# Designing a minibinder against a bacterial Hsp90 activator homologue

A tryptophan on a β-strand, with a tyrosine and another tryptophan nearby, gives this binding site its aromatic character. The target is a bacterial Activator of Hsp90 ATPase homologue 1/2-like C-terminal domain-containing protein, and the binder has 85 residues. All structures and outcomes here are computed, and none has been checked by experiment.

Target sequence: MATVEVSTLIRRPPEEVFAAFVDPAITTRFWFTGSSGALAPGATVRWEWEMYGVSDTVLVKEFDHPDRLVLGWGSGSTAAGDEHRTTEFRFQQRDEGTVVTVTETGFAGSADEALAYVGGATGGYTTALCAAKALLEHGIELGAVRDKFPGCVGVMHPCDRAVQMA

Starting binder: GEEERRRVEEAYAELERENPGIIERVGMSRATALRLIRPALEAADDDDDDDDDALDAFFDRLFDFMGLFPGAFEFAFALERIVRR

Predicted complex (target, then binder):
């Protein structure tokens, strides 16, 4: 069974780093662009990457403030045998900040599909974590998720139009 | 043109037929799906023998793109199966 694990140090307290992933006023500055609400114990919310025309339903399976989140995904509910793809965020306090570790399990594809999945998901979570780090440590909105595929798939215009606020 | 648009829409229909509900399940707009299908078909057309270089390059980029979205990989796998037939 394929597992994805990505980790980085963010030089801020765990309460701040946890909040960045829970509060869409913060999360939408580095990852998705729309949300139906904040993450909370037992919540189900919808996240949207509006510039790409993609969304997913997020199910909060565990909410252990400020140490841990476990999320399930509506799109990942097709697994036979009741295995569902889940994503754990751990926020481990260190003297210099917080080590964030993202661990995703439950992928139920073939071995060849697992290889592609692990590569892509590792890249995606790394992109989001580095964008979070830049925002929280330096106040910089990298646009890394928006800009990762500049040949962008919006119906009406290239991706940059969807995220421009000027 | 019109023939290209028709081929793209036929591929979309085949994706839905072979994977019922896939577009809704992965949370993707029809417009986004169609825009991803077109370059996949173009990459398939550029292969003039058993050498799949253009198609491999396209799917490497597509899987990298899909990694931004925790739920979208099923679409890329389904598209790959159709295009590589």
């Amino acid at each position: 069974m394929a597992t994805v694990e990505v980790s980085t140090l963010i030089r801020r307290p765990p309460e701040e780093v946890f909040a960045a992933f829970v509060d869409p006023a913060i999360t939408t500055r580095f990852w998705f662009t729309g949300s139906s609400g904040a993450l909370a114990p037992g919540a189900t919310v919808r996240w949207e990457w509006e510039m790409y025309g993609v969304s997913d339903t997020v199910l909060v399976k565990e909410f252990d403030h400020p140490d841990r989140l476990v999320l399930g995904w509506g799109s990942g509910s097709t697994a036979a045998g009741d295995e569902h793809r889940t994503t754990e965020f751990r926020f481990q306090q260190r003297d210099e900040g917080t080590v964030v570790t993202v661990t995703e399990t439950g992928f139920a594809g073939s071995a060849d599909e697992a290889l592609a999945y692990v590569g892509g998901a590792t890249g995606g979570y790394t992109t989001a974590l580095c964008a979070a780090k830049a925002l929280l440590e330096h106040g910089i909105e990298l646009g890394a998720v928006r800009d990762k595929f500049p040949g962008c798939v919006g119906v009406m215009h290239p991706c940059d139009r969807a995220v421009q606020m000027a | 043109g019109e023939e290209e648009r028709r081929r793209v829409e036929e591929a979309y229909a085949e994706l839905e037929r072979e994977n019922p509900g896939i577009i809704e399940r992965v949370g993707m707009s029809r417009a986004t799906a169609l825009r991803l299908i077109r370059p996949a078909l173009e990459a398939a057309d550029d292969d003039d023998d058993d050498d799949d270089d253009a198609l491999d390059a396209f799917f490497d980029r597509l899987f990298d793109f899909m990694g931004l979205f925790p739920g979208a990989f099923e679409f890329a796998f389904a598209l790959e199966r159709i295009v590589r037939r």

Each mutant is made from and compared with the parent, the best design so far. Changes are always in the binder, and target residues are marked as such.

## The rim of the interface

Q: Ala31, in helix 3, makes no lasting contact with the target. What does Ala31Glu do?

A: It is predicted to stabilize the complex, and this mutant becomes the parent. Glu31 has no lasting contact either, so the contacts leave the gain unexplained.

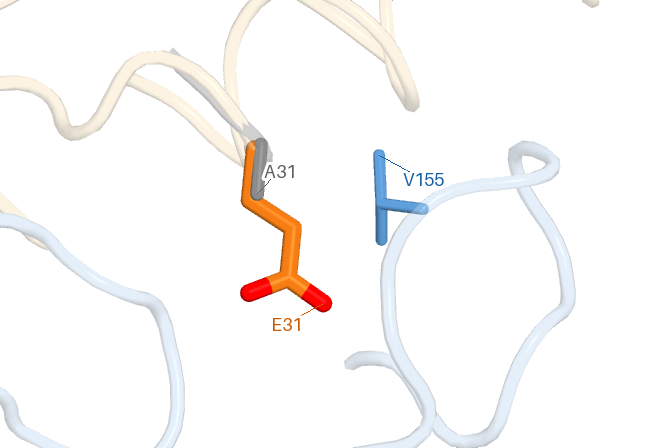
Ala31Glu near target Val155, with the old side chain gray, the new one orange and target residues blue. Here and below, any dashes link polar atoms that lie close in one sampled model; the text follows the consensus of the predictions, so the two can differ.

Q: Ser29, in a loop, forms a backbone-to-backbone hydrogen bond with target Gly53. What about Ser29Arg?

A: The change is predicted to be harmless but no real help, so the parent stays. Arg29 keeps the bond and rests against target Gly53. A backbone bond probably cares little which side chain comes with it.

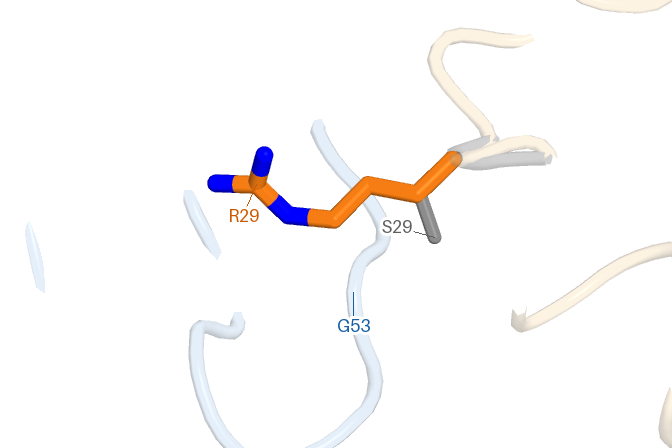
Ser29Arg beside target Gly53.

Q: Pro39 grazes target Val153 and Gly154, the backbone of loop residue Gly71 bonds to target Ser75, and Phe73 in helix 5 lies against target Tyr117 and Gly120. How does Pro39Ala+Gly71Ser+Phe73Met fare?

A: Together they are predicted to be helpful, and all three carry forward. Ala39 leaves the interface, Met73 keeps target Tyr117, and Phe77 gains target Ala116. Ser71 hydrogen-bonds to target Asp56 and Arg85. A small hydroxyl plausibly suits that charged pair, though no single change can take the credit.

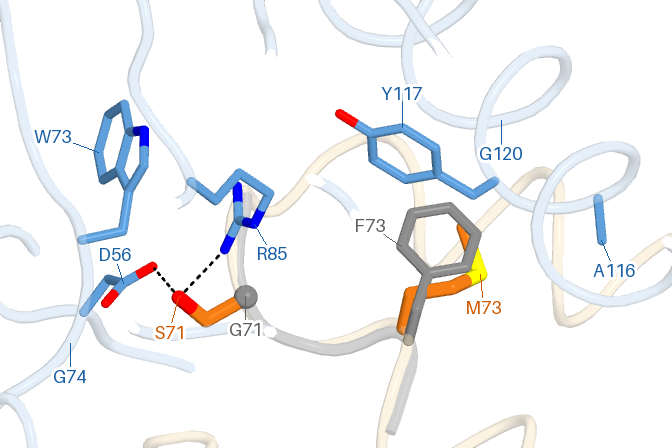
Gly71Ser and Phe73Met with target Asp56, Arg85 and Tyr117.

Q: Glu18, in helix 1, has no stable target contact. Does Glu18Arg matter?

A: It is predicted to destabilize the complex. Arg18 also stays clear of the target, yet Ser71 loses its bond to target Arg85. Direct contacts cannot explain this distant effect.

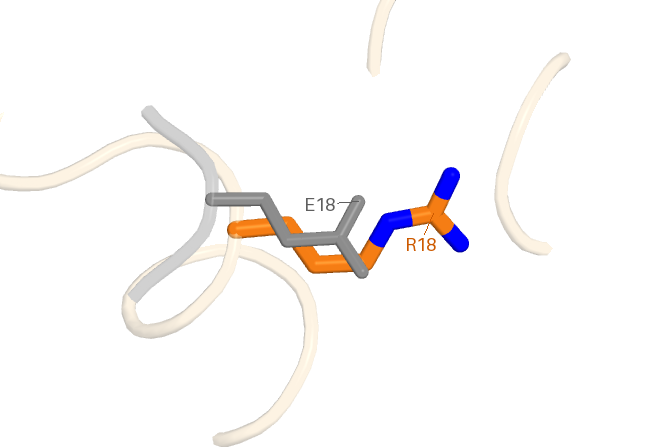
Glu18Arg, with no target residue near enough to draw.

Q: Ser29 bonds to target Gly53, Arg35 forms a salt bridge with target Asp160, and Asp47 lies off the interface. What comes of Ser29Arg+Arg35Ala+Asp47Ser?

A: The combination is predicted to be harmful. The binder shifts, Arg29 pairs with target Glu48, Ala35 meets target Pro158, and Ser47 stays clear. The salt bridges from Arg35 to target Asp160 and Asp64 to target Lys148 vanish. Ser29Arg alone was neutral in an earlier parent, so suspicion falls mainly on the other changes.

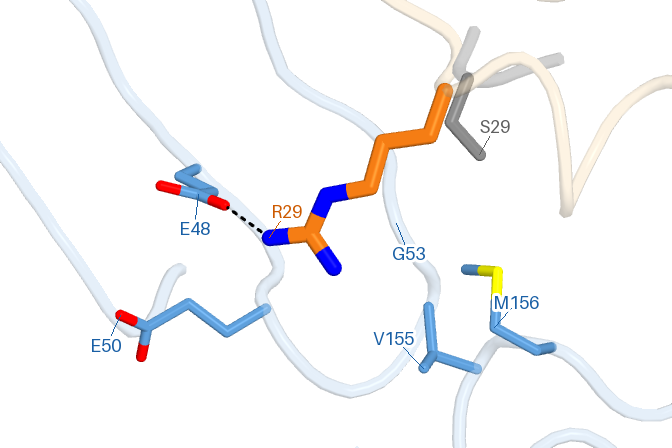
Ser29Arg near target Glu48 and Gly53.

## Helix 4 and the following loop

Q: Leu36 touches target Met156, Leu68 sits among target Tyr52, Thr127 and Lys148, and Met73 meets target Tyr117. What happens with Leu36Phe+Leu68Val+Met73Leu?

A: The prediction is a greatly destabilized complex. Phe36 and Leu73 keep their partners, but Val68 trades target Tyr52 and Thr127 for Phe149. Hydrogen bonds to the backbone of target Tyr52 and Gly53 disappear, as does the Asp64 salt bridge. Valine may be too short here, though it is not tested alone.

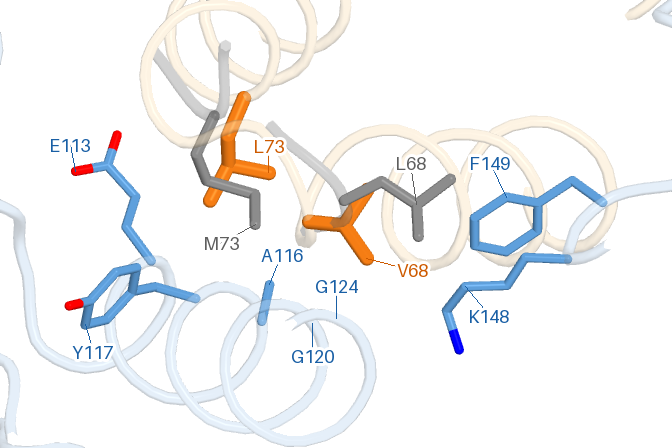
Leu68Val and Met73Leu with target Tyr117, Lys148 and Phe149.

Q: Phe63 rests on target Ala116. What does the added hydroxyl of Phe63Tyr do?

A: It is predicted to be harmful. Tyr63 still covers the alanine, but Asp64 loses target Lys148 and Ser71 loses target Arg85. Perhaps a hydroxyl gains nothing beside a methyl group and nudges the helix.

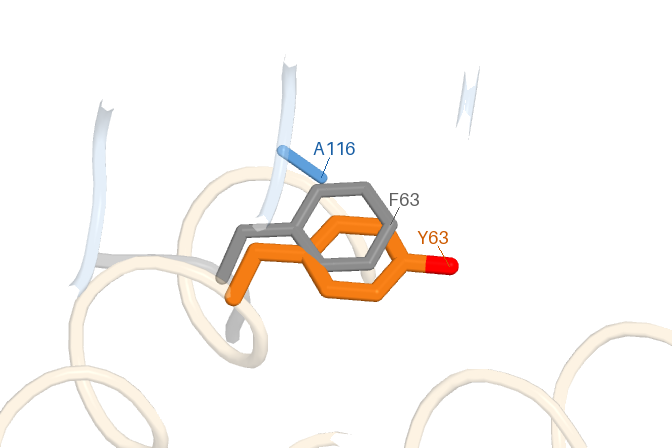
Phe63Tyr against target Ala116.

Q: Pro70, in the loop, nestles against target Trp49 and Trp73 while its backbone bonds to target Arg85. How does Pro70Ile compare?

A: This mutant is predicted to destabilize the complex. Ile70 keeps target Trp73 and the backbone bond but loses target Trp49, and Ser71 lets go of target Arg85. Proline's ring probably both shapes the loop and fits the tryptophans.

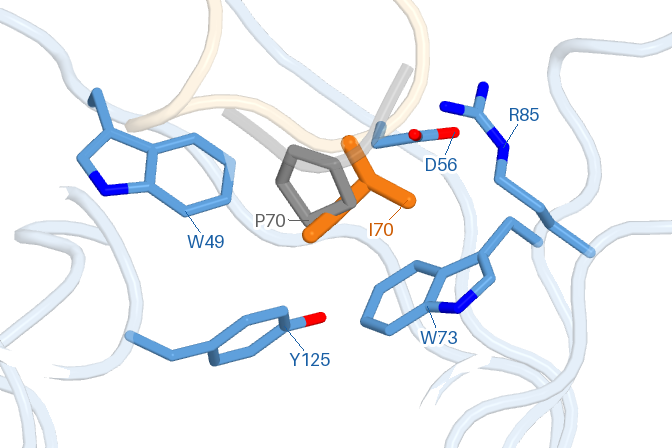
Pro70Ile with target Trp49, Trp73 and Arg85.

Q: And Pro70Lys, at the same spot between the target's tryptophans?

A: Lysine is predicted to be very harmful. It reaches target Glu104 and Tyr125 and adds a backbone bond to target Asp56, but it too abandons target Trp49. Ser71 loses target Arg85, and Phe77 loses target Ala116. A flexible, charged chain seems a poor replacement for a rigid, nonpolar ring.

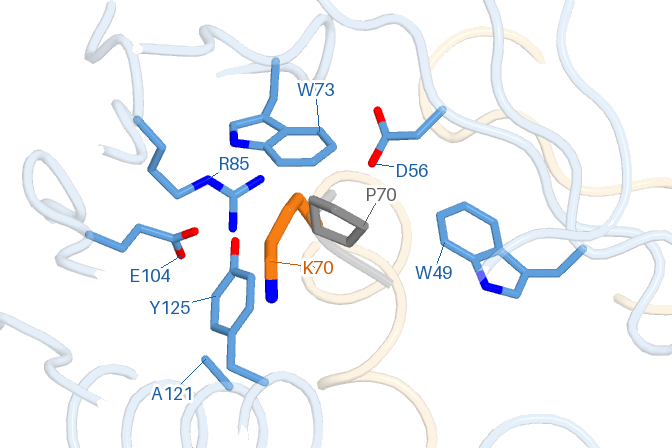
Pro70Lys with target Trp49, Trp73, Glu104 and Tyr125.

## Around target Tyr52

Q: Phe65, in helix 4, lies against target Tyr52, Phe149 and Met156. What follows from Phe65Arg?

A: It is predicted to destabilize the complex severely. Arg65 touches the same residues and Leu68 gains target Gly124, while Pro70 loses target Trp49. Placing a charge among nonpolar neighbours is likely costly, even when the contacts look alike.

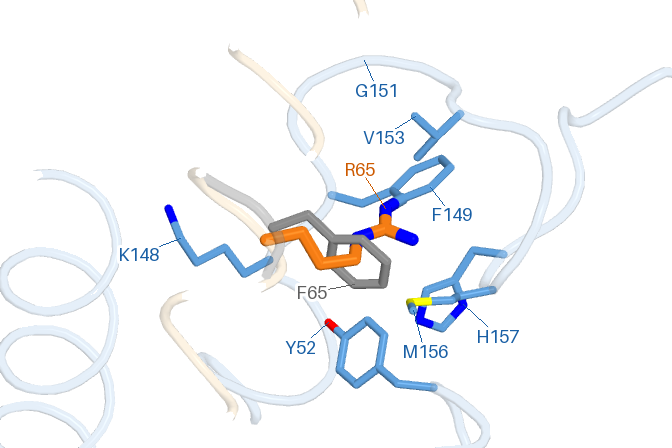
Phe65Arg among target Tyr52, Phe149 and Met156.

Q: Gly27 and Ser29 make backbone bonds to target Ser55 and Gly53, and Leu68 touches target Tyr52, Thr127 and Lys148. What of Gly27Asp+Ser29Thr+Leu68Tyr?

A: A large destabilization is predicted. The backbone pairing survives and Asp27 gains a salt bridge with target Arg46, but the binder shifts. Tyr68 leaves target Tyr52 and Thr127 for Gly124 and Val145, and Pro70 loses both tryptophans. Tyrosine's bulk may be responsible, although the changes cannot be separated.

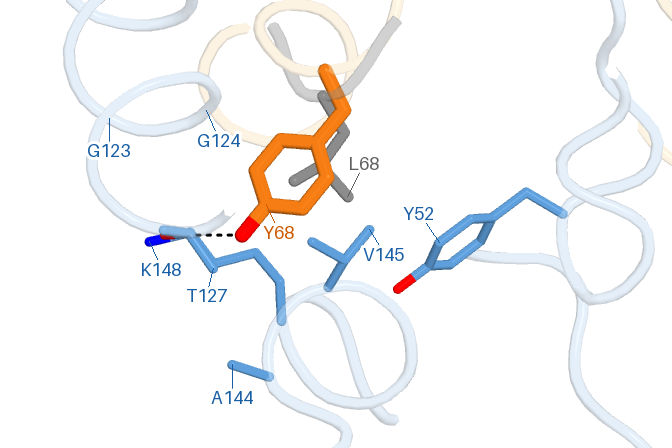
Leu68Tyr with target Tyr52, Gly124, Val145 and Lys148.

Q: Phe69, in the loop, spans target Trp49, Tyr52 and Val54. How does Phe69Ile do?

A: The swap is predicted to be very harmful. Ile69 holds target Trp49 and Val54 but misses Tyr52, and Ser71 loses target Arg85. Hydrophobicity alone seems insufficient without the ring's reach.

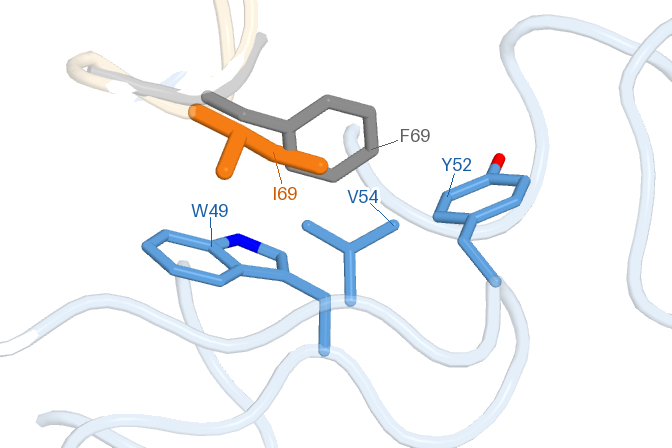
Phe69Ile with target Trp49, Tyr52 and Val54.

Q: Glu31 has no lasting contact, Arg61 brushes target Phe149 and Val155, and Phe65 occupies its nonpolar patch. What does Glu31Asp+Arg61Lys+Phe65His bring?

A: These changes are predicted to destabilize the complex. Asp31 stays clear, and Lys61 meets target Pro150 and Cys152. His65 keeps target Tyr52 and Met156 and finds new neighbours, but loses target Phe149, while Pro70 loses target Trp49. Histidine may be too polar, which would fit the arginine result, but it is not isolated here.

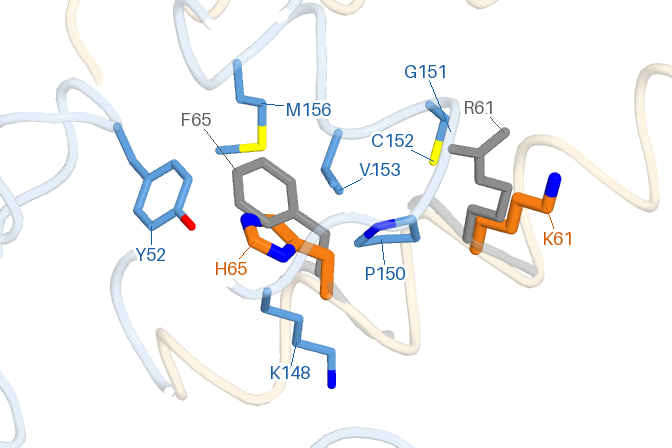
Phe65His and Arg61Lys with target Tyr52, Pro150, Cys152 and Met156.

Q: Returning to the ring across target Trp49, Tyr52 and Val54, what about Phe69Thr?

A: Threonine is predicted to be strongly harmful. It keeps target Trp49, reaches target Trp73 and bonds to target Asp56, but loses target Tyr52 and Val54. The binder shifts, and Val26 pairs with target Ser55 as the backbone bonds of Gly27 and Ser29 break. As with isoleucine, the missing ring is the likely cause.

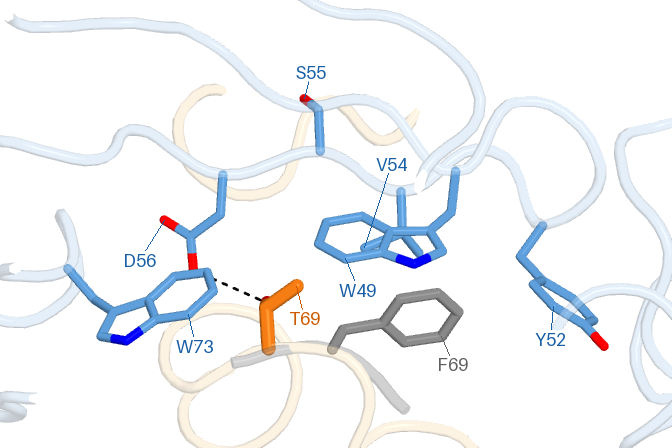
Phe69Thr with target Trp49, Tyr52, Asp56 and Trp73.

## The flanking helices and the loop at target Arg85

Q: Arg25 in helix 2 skims target Ser77, Leu62 has no stable contact, and Gly67 in helix 4 lies just against target Gly120, Ala121 and Gly124. What results from Arg25Ile+Leu62Met+Gly67Val?

A: The set is predicted to be severely harmful, and no reliable bound arrangement emerges. Valine might crowd the target helix where glycine fits, but that remains a guess.

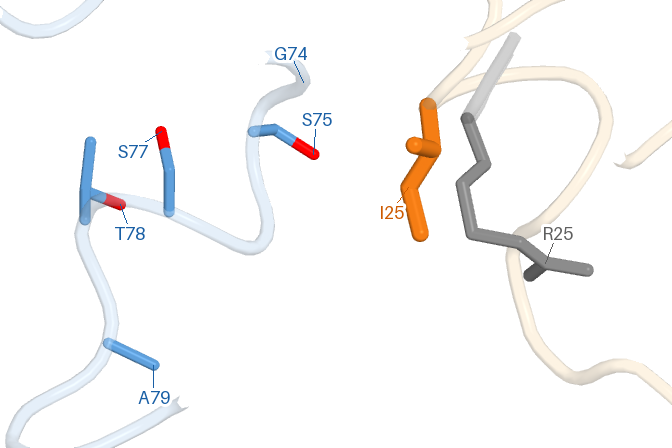
Arg25Ile near target Ser77, Thr78 and Ala79.

Q: Arg25 skims target Ser77, Ser71 bonds to target Asp56 and Arg85, and Phe77 in helix 5 covers target Phe107, Glu113 and Ala116. How does Arg25Lys+Ser71Glu+Phe77Trp fare?

A: It is predicted to destabilize the complex greatly. The binder shifts, Lys25 stays clear, and Glu71 bonds to the backbone of target Gly74 while approaching the like-charged target Asp56. Trp77 keeps only target Glu113, Arg81 loses its salt bridge to that residue, and Pro70 loses target Trp49. Repulsion and bulk may both contribute.

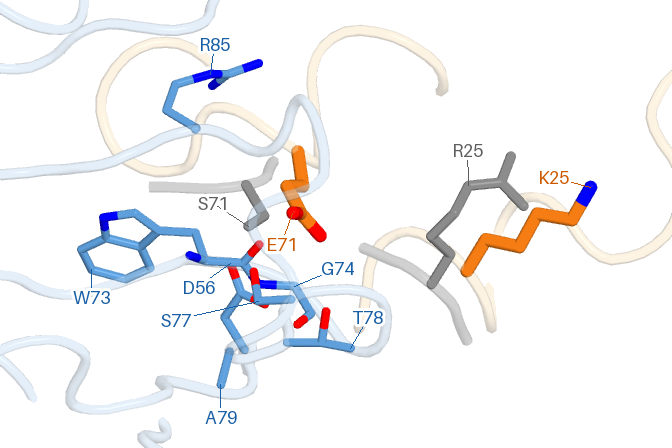
Ser71Glu and Arg25Lys near target Asp56, Gly74, Ser77 and Arg85.

Q: What does Ser71Glu do alone, replacing the serine that links target Asp56 and Arg85?

A: It is predicted to be harmful, though less so than the triple mutant. Glu71 forms a salt bridge with target Arg85 but gives up target Asp56, and Pro70 loses target Trp49. Glutamate apparently suits only half of the charged pair.

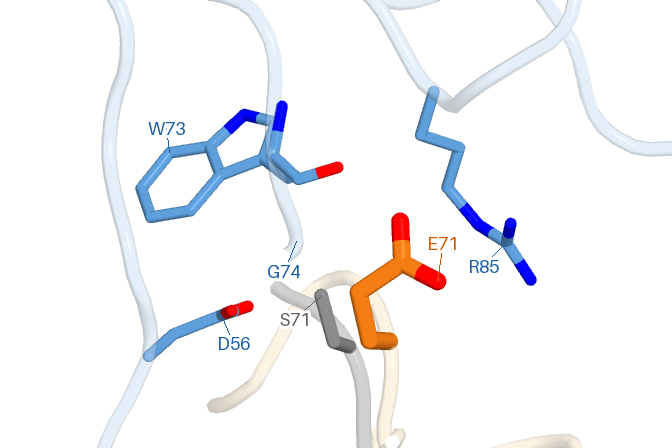
Ser71Glu with target Asp56, Trp73, Gly74 and Arg85.

Q: Pro70 meets the target's tryptophans, Phe77 covers target Phe107, Glu113 and Ala116, and Arg81 pairs with target Glu113. What about Pro70Ala+Phe77Gln+Arg81Phe?

A: The predicted harm is large, with no trustworthy placement of the binder. Losing the proline, an aromatic ring and a salt bridge together plausibly removes too much, but their shares are unknown.

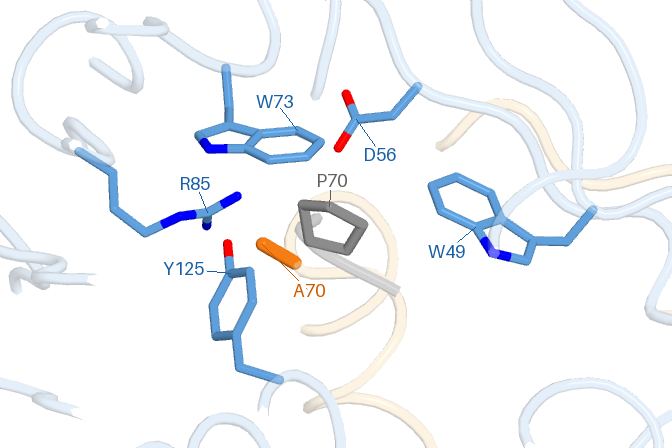
Pro70Ala with target Trp49, Trp73 and Arg85.

## What this target wants

The best design is Ala31Glu+Pro39Ala+Gly71Ser+Phe73Met. Its interface is modelled with confidence, and it is predicted to form a more stable complex than the starting binder.

Final binder: GEEERRRVEEAYAELERENPGIIERVGMSRETALRLIRAALEAADDDDDDDDDALDAFFDRLFDFMGLFPSAMEFAFALERIVRR

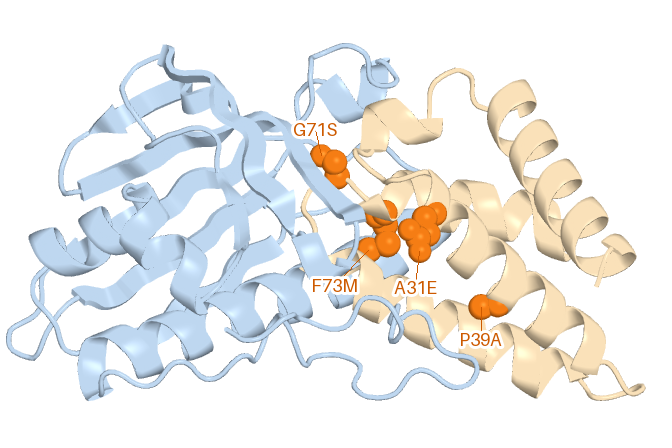
The final complex, with the target pale blue, the binder pale orange and side chains that differ from the start as orange spheres.

The predictions favor a nonpolar core: phenylalanine at binder position 65 against target Tyr52, Phe149 and Met156, phenylalanine at 69 across target Trp49, Tyr52 and Val54, and proline at 70 against target Trp49 and Trp73. They also prefer phenylalanine to tyrosine at 63, and a small hydroxyl to glutamate at 71, beside target Asp56 and Arg85. Glu31 is favored for no visible reason.

Evidence from combined changes, which is less certain, supports keeping Gly67, Leu68 and Phe77. The favored design also retains backbone pairing through Gly27 and Ser29, and salt bridges from Arg35, Asp64 and Arg81 to target Asp160, Lys148 and Glu113, respectively.

The predictions argue against putting charge into the core, shrinking its rings, or accepting a new salt bridge at the cost of contact with target Trp49.